# Fitting a minibinder to octaprenyl-diphosphate synthase

The site on octaprenyl-diphosphate synthase from Thermodesulfobacteriota posed a problem of mixed chemistry. Leucines, valines and phenylalanines lay among acidic and basic side chains, so a binder had to cover nonpolar surface without leaving nearby charges buried and unpaired.

Target sequence: MTREEFLEFLKEKKALVDQKLEELLPERDEPGARVISAMRYSLMAGGKRLRPVLCMLGAEAVGRRGEDFLLFACGLECLHTYSLIHDDLPAMDDDDLRRGKPTCHRAFDEATAILAGDGLLTLAFELFSSPELLEVTSPERLLQAVHLVAQAAGASGMVAGQMADLLAEGREISPEELSYIHRKKTAALLSASVVSGGLLAGAPANDLRALETYGEALGLAFQIVDDILDVVGEEEKLGKPVGADIRKKKATYPALLGLSEARNKAKELIETAVSALQVFGPKAEPLKALARFVLSRQN

Starting minibinder, 79 residues: RSEAENEAIVDEILDEYAVLYLALNEGDNTDDPEEARREAVGAMRAILRVLDGSVAGLSDDELRERAEGAYSIGFFADV

This is the structural model for those sequences.
């Protein structure tokens, strides 16, 4: 699969997700509509829709039509978006901007942003439990996928990771603590996204373990990329290396390893992700292409 | 080739990637597409400068490889 073919493929999958999300959360004219407007503001702000795409690609890797699970995939995007709304709040990361636009609480207010996050979290589980999904998967497979996602997003996963990240602010942390934060806060939901696609499609246990290894490695690589970009942004602002500034933000791979080793670690994780997919046939090629494009390689 | 010639080649490659990025996202900054394109090139240049340094003495294949690396990193930001 060429880069151009893969990027066109992503555009098509993203368009399916965007269209469905528009349909699932229409504008309303009623007393509670402000929370719906805030949910739409954050959900329709765009993004790569990577978690829905990973879910669909996980199903395709084992021979099912990924679009059959589009409702479940959209629920993953709702979970992701709720986490961003709450993470941006003044009590959390205290961010005024996201992708150059006001955060939800700046565009509306804090109370509305809290309710919008609550609404997206609960909407996710409404979508995961949609009776329409029983036309394309069994109740047993659906329950397994929902359970996996709830564990990955909840107090055993993403929420625990966010708590650990908050507790790490202003402290020097160990590589073990950093690994915990990255695995829970970011990698857990990404892994559950691709594994849930496999579960919905009825994949055997060995294939599910391969998807899990892929998603964990991919999620860790993405987090290292974000950490590298933070350093790049700071060096542009300062006009000098940020080695001294790394000590002020010690919860990143560049802070612990340096940029060269952080980049090497991301490459190793991408190789792990691609290798985990060796048990699959040609239908897993989009998942391999996705991993390879995180740190573009020419061989 | 001189460093200046290699810088120009890199800029052309990054501009191709910026055009591709905007096409795939259907103009995320539809209000000012030319500014969005310049911002994308600028971001990729910053990635390349910080991670890879000078382009002096590089072959055409090496220049393209570096530009592609910067594109990939920038494209998958904020996952």
């Amino acid at each position: 699969m060429t880069r151009e073919e893969f990027l066109e493929f992503l555009k098509e999958k993203k368009a399916l997700v965007d269209q469905k999300l528009e349909e699932l959360l229409p504008e309303r004219d009623e007393p509670g509509a402000r929370v719906i407007s805030a949910m739409r503001y954050s959900l329709m702000a765009g993004g790569k829709r990577l978690r829905p795409v990973l879910c669909m690609l996980g199903a395709e890797a084992v021979g099912r039509r990924g679009e059959d699970f589009l409702l479940f995939a959209c629920g993953l995007e709702c979970l992701h978006t709720y986490s961003l709304i709450h993470d941006d709040l003044p009590a959390m990361d205290d961010d005024d901007l996201r992708r150059g636009k006001p955060t939800c609480h700046r565009a509306f207010d804090e109370a509305t942003a809290i309710l919008a996050g609550d609404g997206l979290l609960t909407l996710a589980f409404e979508l995961f439990s949609s009776p329409e999904l029983l036309e394309v998967t069994s109740p047993e497979r659906l329950l397994q996928a929902v359970h996996l996602v709830a564990q990955a997003a909840g107090a055993s996963g993403m929420v625990a990771g966010q708590m650990a990240d908050l507790l790490a602010e202003g402290r020097e942390i160990s590589p073990e603590e950093l690994s915990y934060i990255h695995r829970k806060k970011t990698a857990a939901l990404l892994s559950a996204s691709v594994v849930s696609g496999g579960l919905l499609a009825g994949a055997p246990a060995n294939d599910l373990r391969a998807l899990e290894t892929y998603g964990e490695a991919l999620g860790l690589a993405f987090q290292i990329v974000d950490d590298i970009l933070d350093v790049v942004g700071e060096e542009e602002k300062l006009g000098k290396p940020v080695g001294a500034d790394i000590r002020k933000k010690k919860a990143t791979y560049p802070a612990l390893l340096g940029l060269s080793e952080a980049r090497n670690k991301a490459k190793e994780l991408i190789e792990t992700a691609v290798s985990a997919l060796q048990v699959f046939g040609p239908k897993a090629e989009p998942l391999k292409a996705l991993a390879r494009f995180v740190l573009s390689r020419q061989n | 080739r001189s460093e200046a010639e290699n810088e120009a080649i890199v800029d052309e490659i990054l501009d191709e990637y910026a055009v591709l990025y905007l096409a795939l996202n259907e103009g995320d900054n539809t209000d000012d597409p030319e500014e969005a394109r310049r911002e994308a090139v600028g971001a990729m240049r910053a990635i390349l400068r910080v991670l890879d340094g000078s382009v002096a003495g590089l072959s055409d294949d090496e220049l393209r490889e570096r530009a592609e690396g910067a594109y990939s990193i920038g494209f998958f930001a904020d996952v």

All structures and binding outcomes here were computed, and none was measured experimentally. Each variant was made from, and compared with, the best design so far, called the parent sequence.

## I47Q, D52M, E68L and F75V

Together, I47Q, D52M, E68L and F75V were a predicted loss for binding. In the parent sequence, I47 rested on target L229, F75 lay against target L7, L10 and K48, and D52 and E68 formed salt bridges with target R263 and R3, respectively. The variant could not be placed reliably on the target, so its contacts remained unknown. It was discarded, with no single replacement identified as the cause.

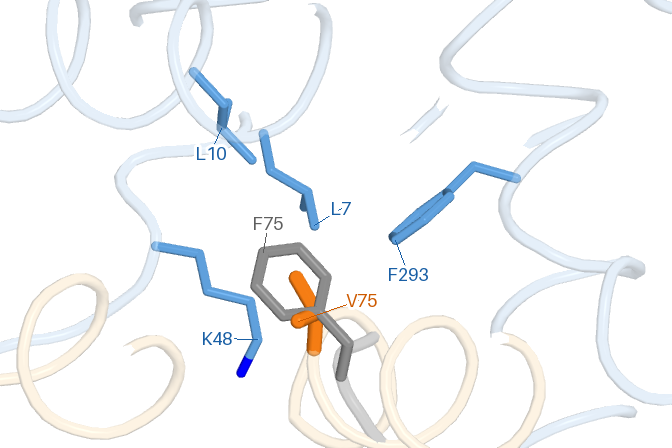
F75V is shown near target L7, L10, K48 and F293, with the old side chain gray, the new one orange and target residues blue. Here and below, any dashes link polar atoms that lie close in one sampled model; the text counts only contacts that most of the models share.

## L20E

With L20E applied, predicted binding was enhanced. The leucine in binder helix 1 had touched target L7. Glutamate kept that contact and added a salt bridge to target R3, probably the source of the gain, since its methylene groups can cover nonpolar surface while its carboxylate pairs with arginine. Elsewhere, some contacts formed and others lapsed. L20E was carried forward.

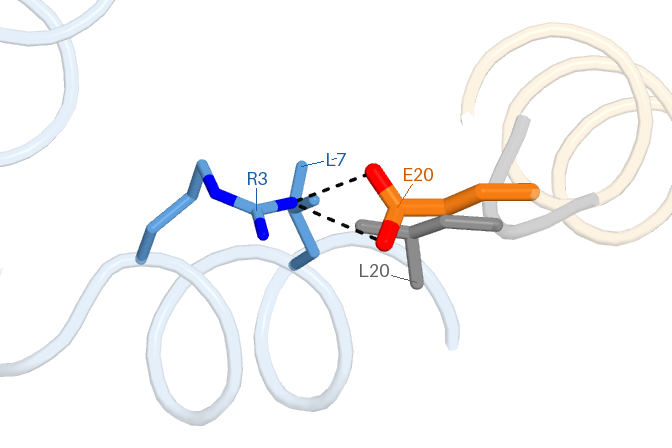
L20E is shown beside target R3 and L7.

## E34A

When E34A was introduced, the computed verdict for binding was essentially no change. Neither side chain at this helix 2 position engaged the target consistently, so the parent sequence kept E34.

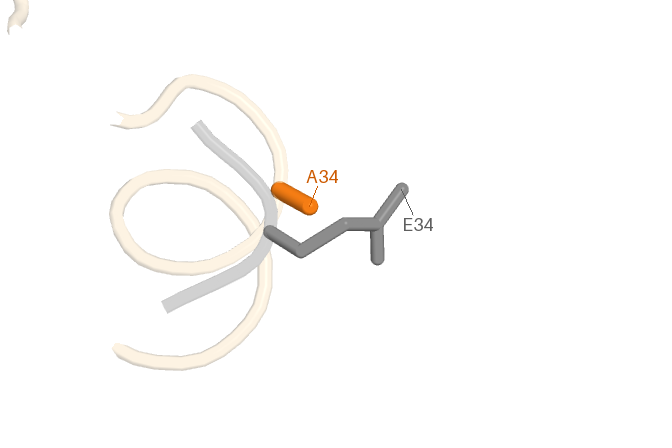
E34A is shown, with no target residue close enough to draw.

## G74F

G74F was a predicted gain for binding. Neither residue, in binder helix 3, made lasting contact with the target, leaving the result without a direct explanation. Replacing flexible glycine may have steadied the helix. Binder Y17 also settled against target R3, while E20 approached the like charge of target E4. G74F joined the parent sequence.

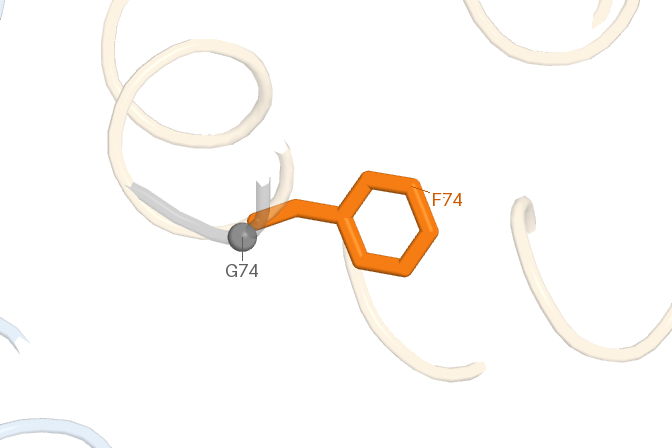
G74F is shown, with no target residue within drawing range.

## I47Y, S72D, I73E and F75Y

With I47Y, S72D, I73E and F75Y applied, predicted binding was greatly reduced. In binder helix 2, position 47 exchanged target L229 and V232 for I228. In helix 3, position 73 moved from target L229 to L295, and positions 72 and 75 both lost target F293, although D72 gained a salt bridge to target R3. Adding polar groups against nonpolar surface was a plausible cause, but the individual effects could not be separated. The variant was dropped.

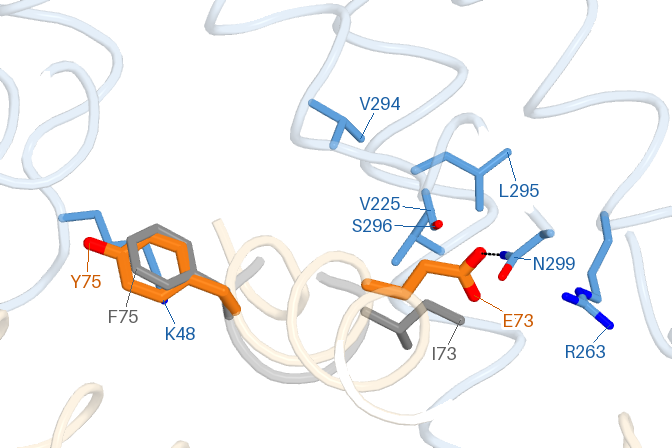
F75Y and I73E are shown among target K48, V225, R263, V294, L295, S296 and N299.

## D78V

When D78V was introduced, the computed verdict was severe impairment. D78, in the binder's terminal loop, had made a backbone hydrogen bond with target D226. Valine lost it and only grazed target K48 and R99. A branched, nonpolar side chain may have suited these charged surroundings poorly and shifted the loop. D78 was retained.

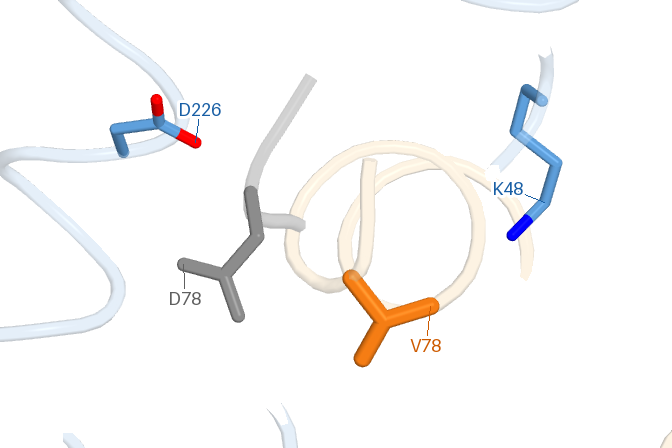
D78V is shown near target K48 and D226.

## V55L

V55L was predicted to be roughly binding-neutral. This binder loop position had no persistent target partner with either residue. New contacts elsewhere, from binder D28 and N29 to target loops, brought no evident benefit, and V55 stayed.

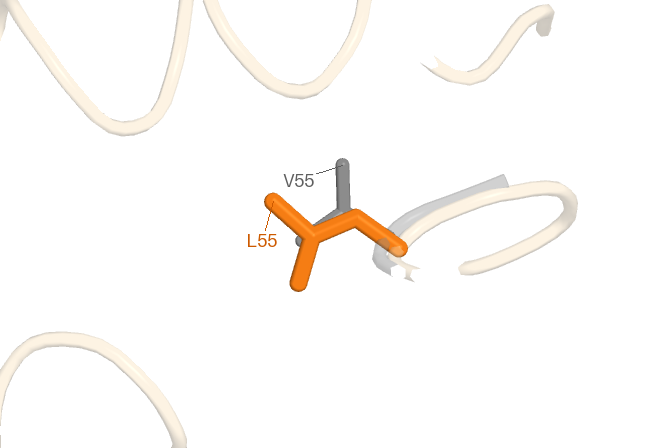
V55L is shown, with no target residue near enough to include.

## L24F and N25L

With L24F and N25L applied, modelled binding was enhanced. In binder helix 1, L24 had met target L7 and K11, whereas the phenylalanine spread across target L10, K11, K14 and K48. Lysine carries its charge on a long hydrocarbon stem, which can support an aromatic ring. Binder A23 and D28 also gained hydrogen bonds to target K11 and G47, respectively.

Position 25 merely brushed target K14 before and after, but neither replacement was tested alone. Both were carried forward.

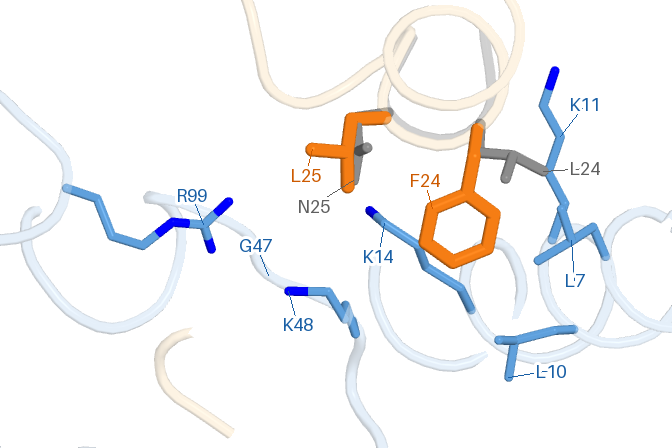
L24F and N25L are shown with target L7, L10, K11, K14, G47, K48 and R99.

## F24Y, L25N, D61A and F76H

When F24Y, L25N, D61A and F76H were introduced, the prediction was a large impairment. F76, in binder helix 3, had nestled among target L50, F222, L290, F293 and V294. The smaller, more polar histidine lost L50 and L290, while binder Y24 lost target K48. Position 25 still skimmed target K14, and position 61 had no steady partner. Poorer nonpolar packing was a reasonable inference, although it could not be assigned to one replacement. None was kept.

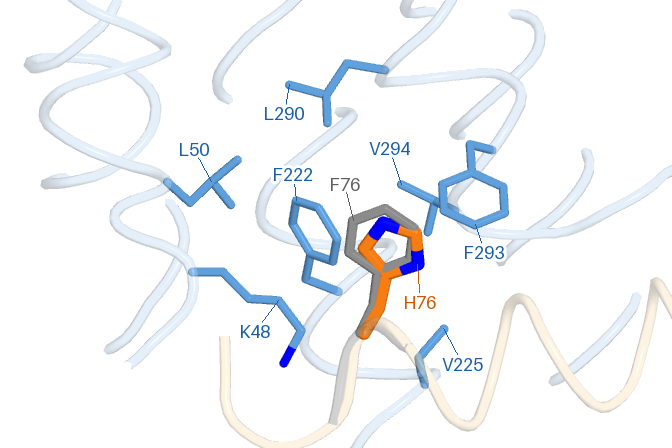
F76H is shown among target K48, L50, F222, V225, L290, F293 and V294.

## E3D and D61A

E3D with D61A was about binding-neutral in the prediction. These positions, in binder helices 1 and 3, made no sustained target contact before or after. This suggested that D61A had contributed little to the preceding loss. The parent sequence was unchanged.

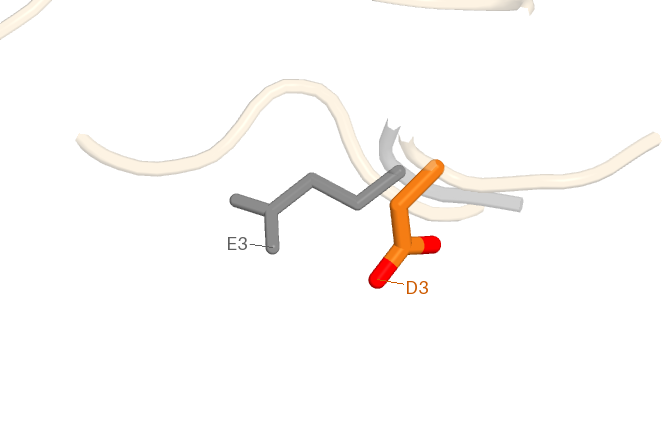
Binder E3D is shown, with no target residue close enough to appear.

## A23G and Y71I

With A23G and Y71I applied, predicted binding was reduced. Glycine preserved the backbone hydrogen bond to target K11, although it may have loosened binder helix 1. In helix 3, Y71 had leaned on target F293, and isoleucine found no lasting partner. Binder S72 also traded its packing against F293 for hydrogen bonds. Either replacement could have been responsible, and both were discarded.

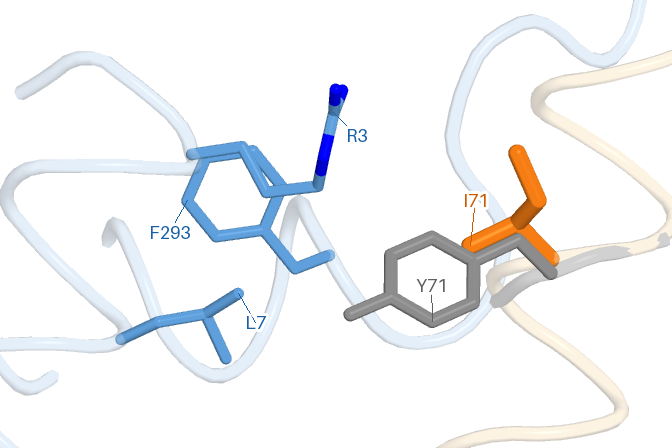
Y71I is shown near target R3, L7 and F293.

## E20K

When E20K was introduced, the computed verdict was a steep decline in binding. Lysine in binder helix 1 turned the like-charge approach to target E4 into a salt bridge, but gave up both the bridge to target R3 and the contact with L7. Salt bridges were apparently not interchangeable here: glutamate, which reached R3 and L7 together, had outperformed both leucine and lysine. E20 remained.

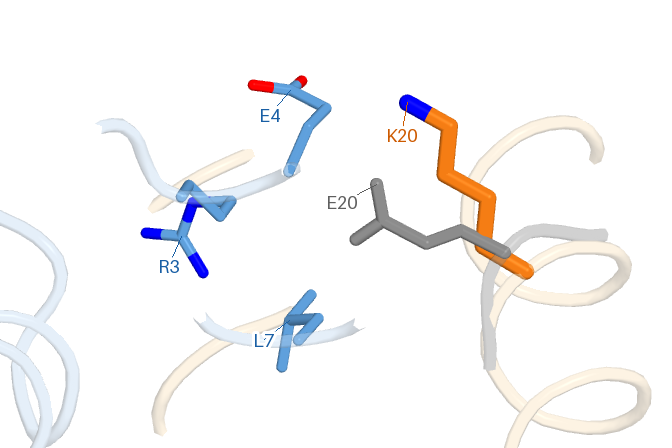
E20K is shown beside target R3, E4 and L7.

## E20Y, G69N, A77K and V79L

The combination of E20Y, G69N, A77K and V79L was a predicted loss for binding. Tyrosine gave up the contacts of binder E20, while N69 in helix 3 gained a hydrogen bond to target S296. In the terminal loop, K77 kept the backbone bond to target K48 and L79 still met target L50 and F222, but D78 lost its bond to target D226. The result fitted a preference for glutamate at position 20 without isolating it. The variant was set aside.

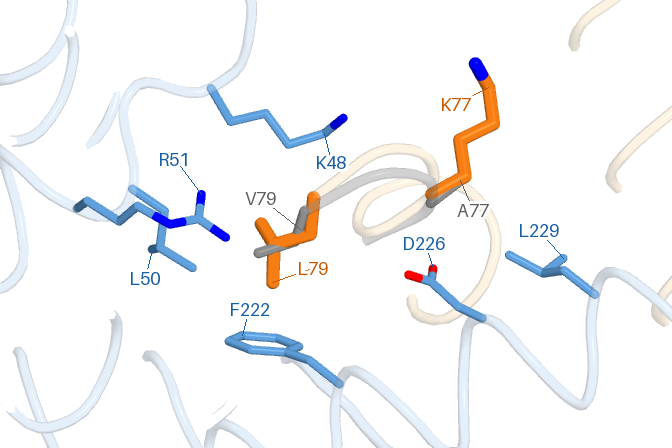
V79L and A77K are shown with target K48, L50, R51, F222, D226 and L229.

## V19A, T30I, E34A and E68R

With V19A, T30I, E34A and E68R applied, computed binding was enhanced. Binder positions 19, 30 and 34 had no regular target partners in either form. In helix 3, E68R sacrificed a salt bridge and placed a like charge near target R3. However, the long arginine lay along target R297, Q298 and N299 and hydrogen-bonded to the R297 backbone. Binder D52 also paired with R297, and S72 engaged target L295, although D78 lost its bond to target D226.

A broader hold on the target's C-terminal segment may have outweighed these costs, but E68R was not tested alone. All four replacements were carried forward.

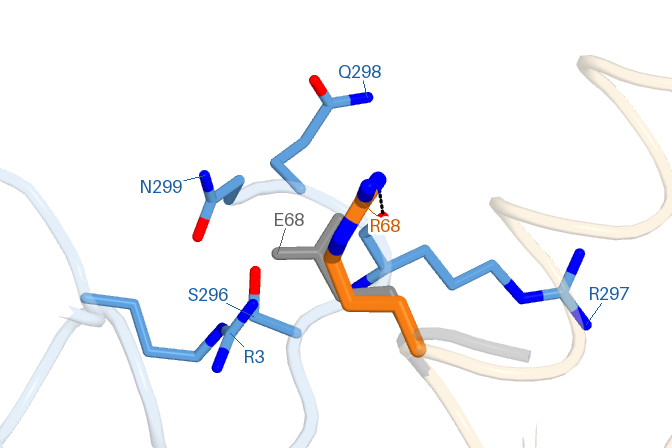
E68R is shown with target R3, S296, R297, Q298 and N299.

## L51K

When L51K was introduced, the predicted verdict for binding was impairment. The leucine in binder helix 2 had fitted against target I228, L259 and R263. Lysine retained only R263, gaining a backbone hydrogen bond but bringing positive charges together. Binder D52 also lost its bridge to target R297. Repulsion and lost nonpolar contact probably both contributed, and L51 was kept.

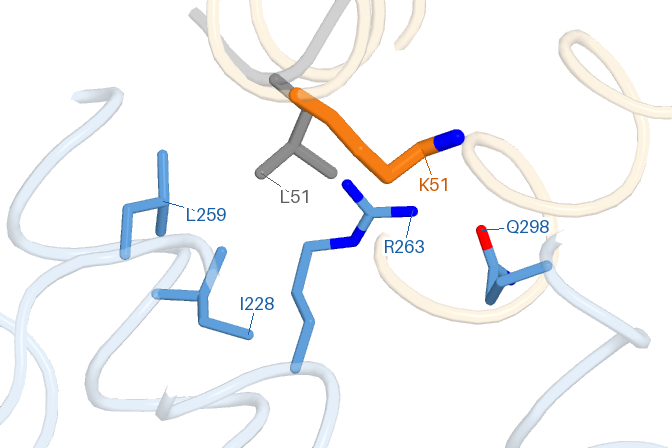
L51K is shown among target I228, L259, R263 and Q298.

## The resulting design and the target's preferences

The best design carried V19A, L20E, L24F, N25L, T30I, E34A, E68R and G74F. It was predicted to bind far better than the start, with a confidently modelled interface.

Final sequence: RSEAENEAIVDEILDEYAAEYLAFLEGDNIDDPAEARREAVGAMRAILRVLDGSVAGLSDDELRERARGAYSIFFFADV

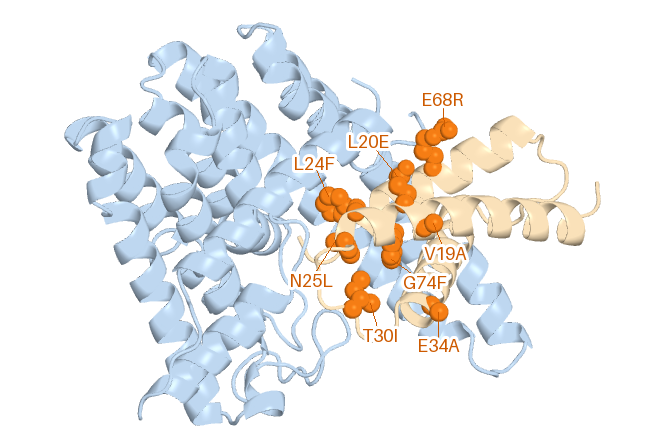
The final complex is shown with the target pale blue, the binder pale orange and side chains that differ from the start as orange spheres.

The predictions favored a nonpolar center. Binder I47, V50, L51 and I73 covered the region around target I228, L229 and V232, aromatic Y71, F75 and F76 gathered around target F293, and V79 met target L50 and F222. Much of this evidence came from grouped replacements, and V50 was never varied.

Around that center, they favored glutamate at binder position 20 for target R3 and L7, and aspartate over valine at 78. The best design also placed phenylalanine at 24 against the target's lysine stems, aspartate at 52 by target R263 and R297, and arginine at 68 and serine at 72 along the target's C-terminal segment. Phenylalanine was preferred to glycine at 74 despite lacking steady contact. The predictions argued against lysine at 20 or 51, and against combinations that made the central side chains smaller or more polar.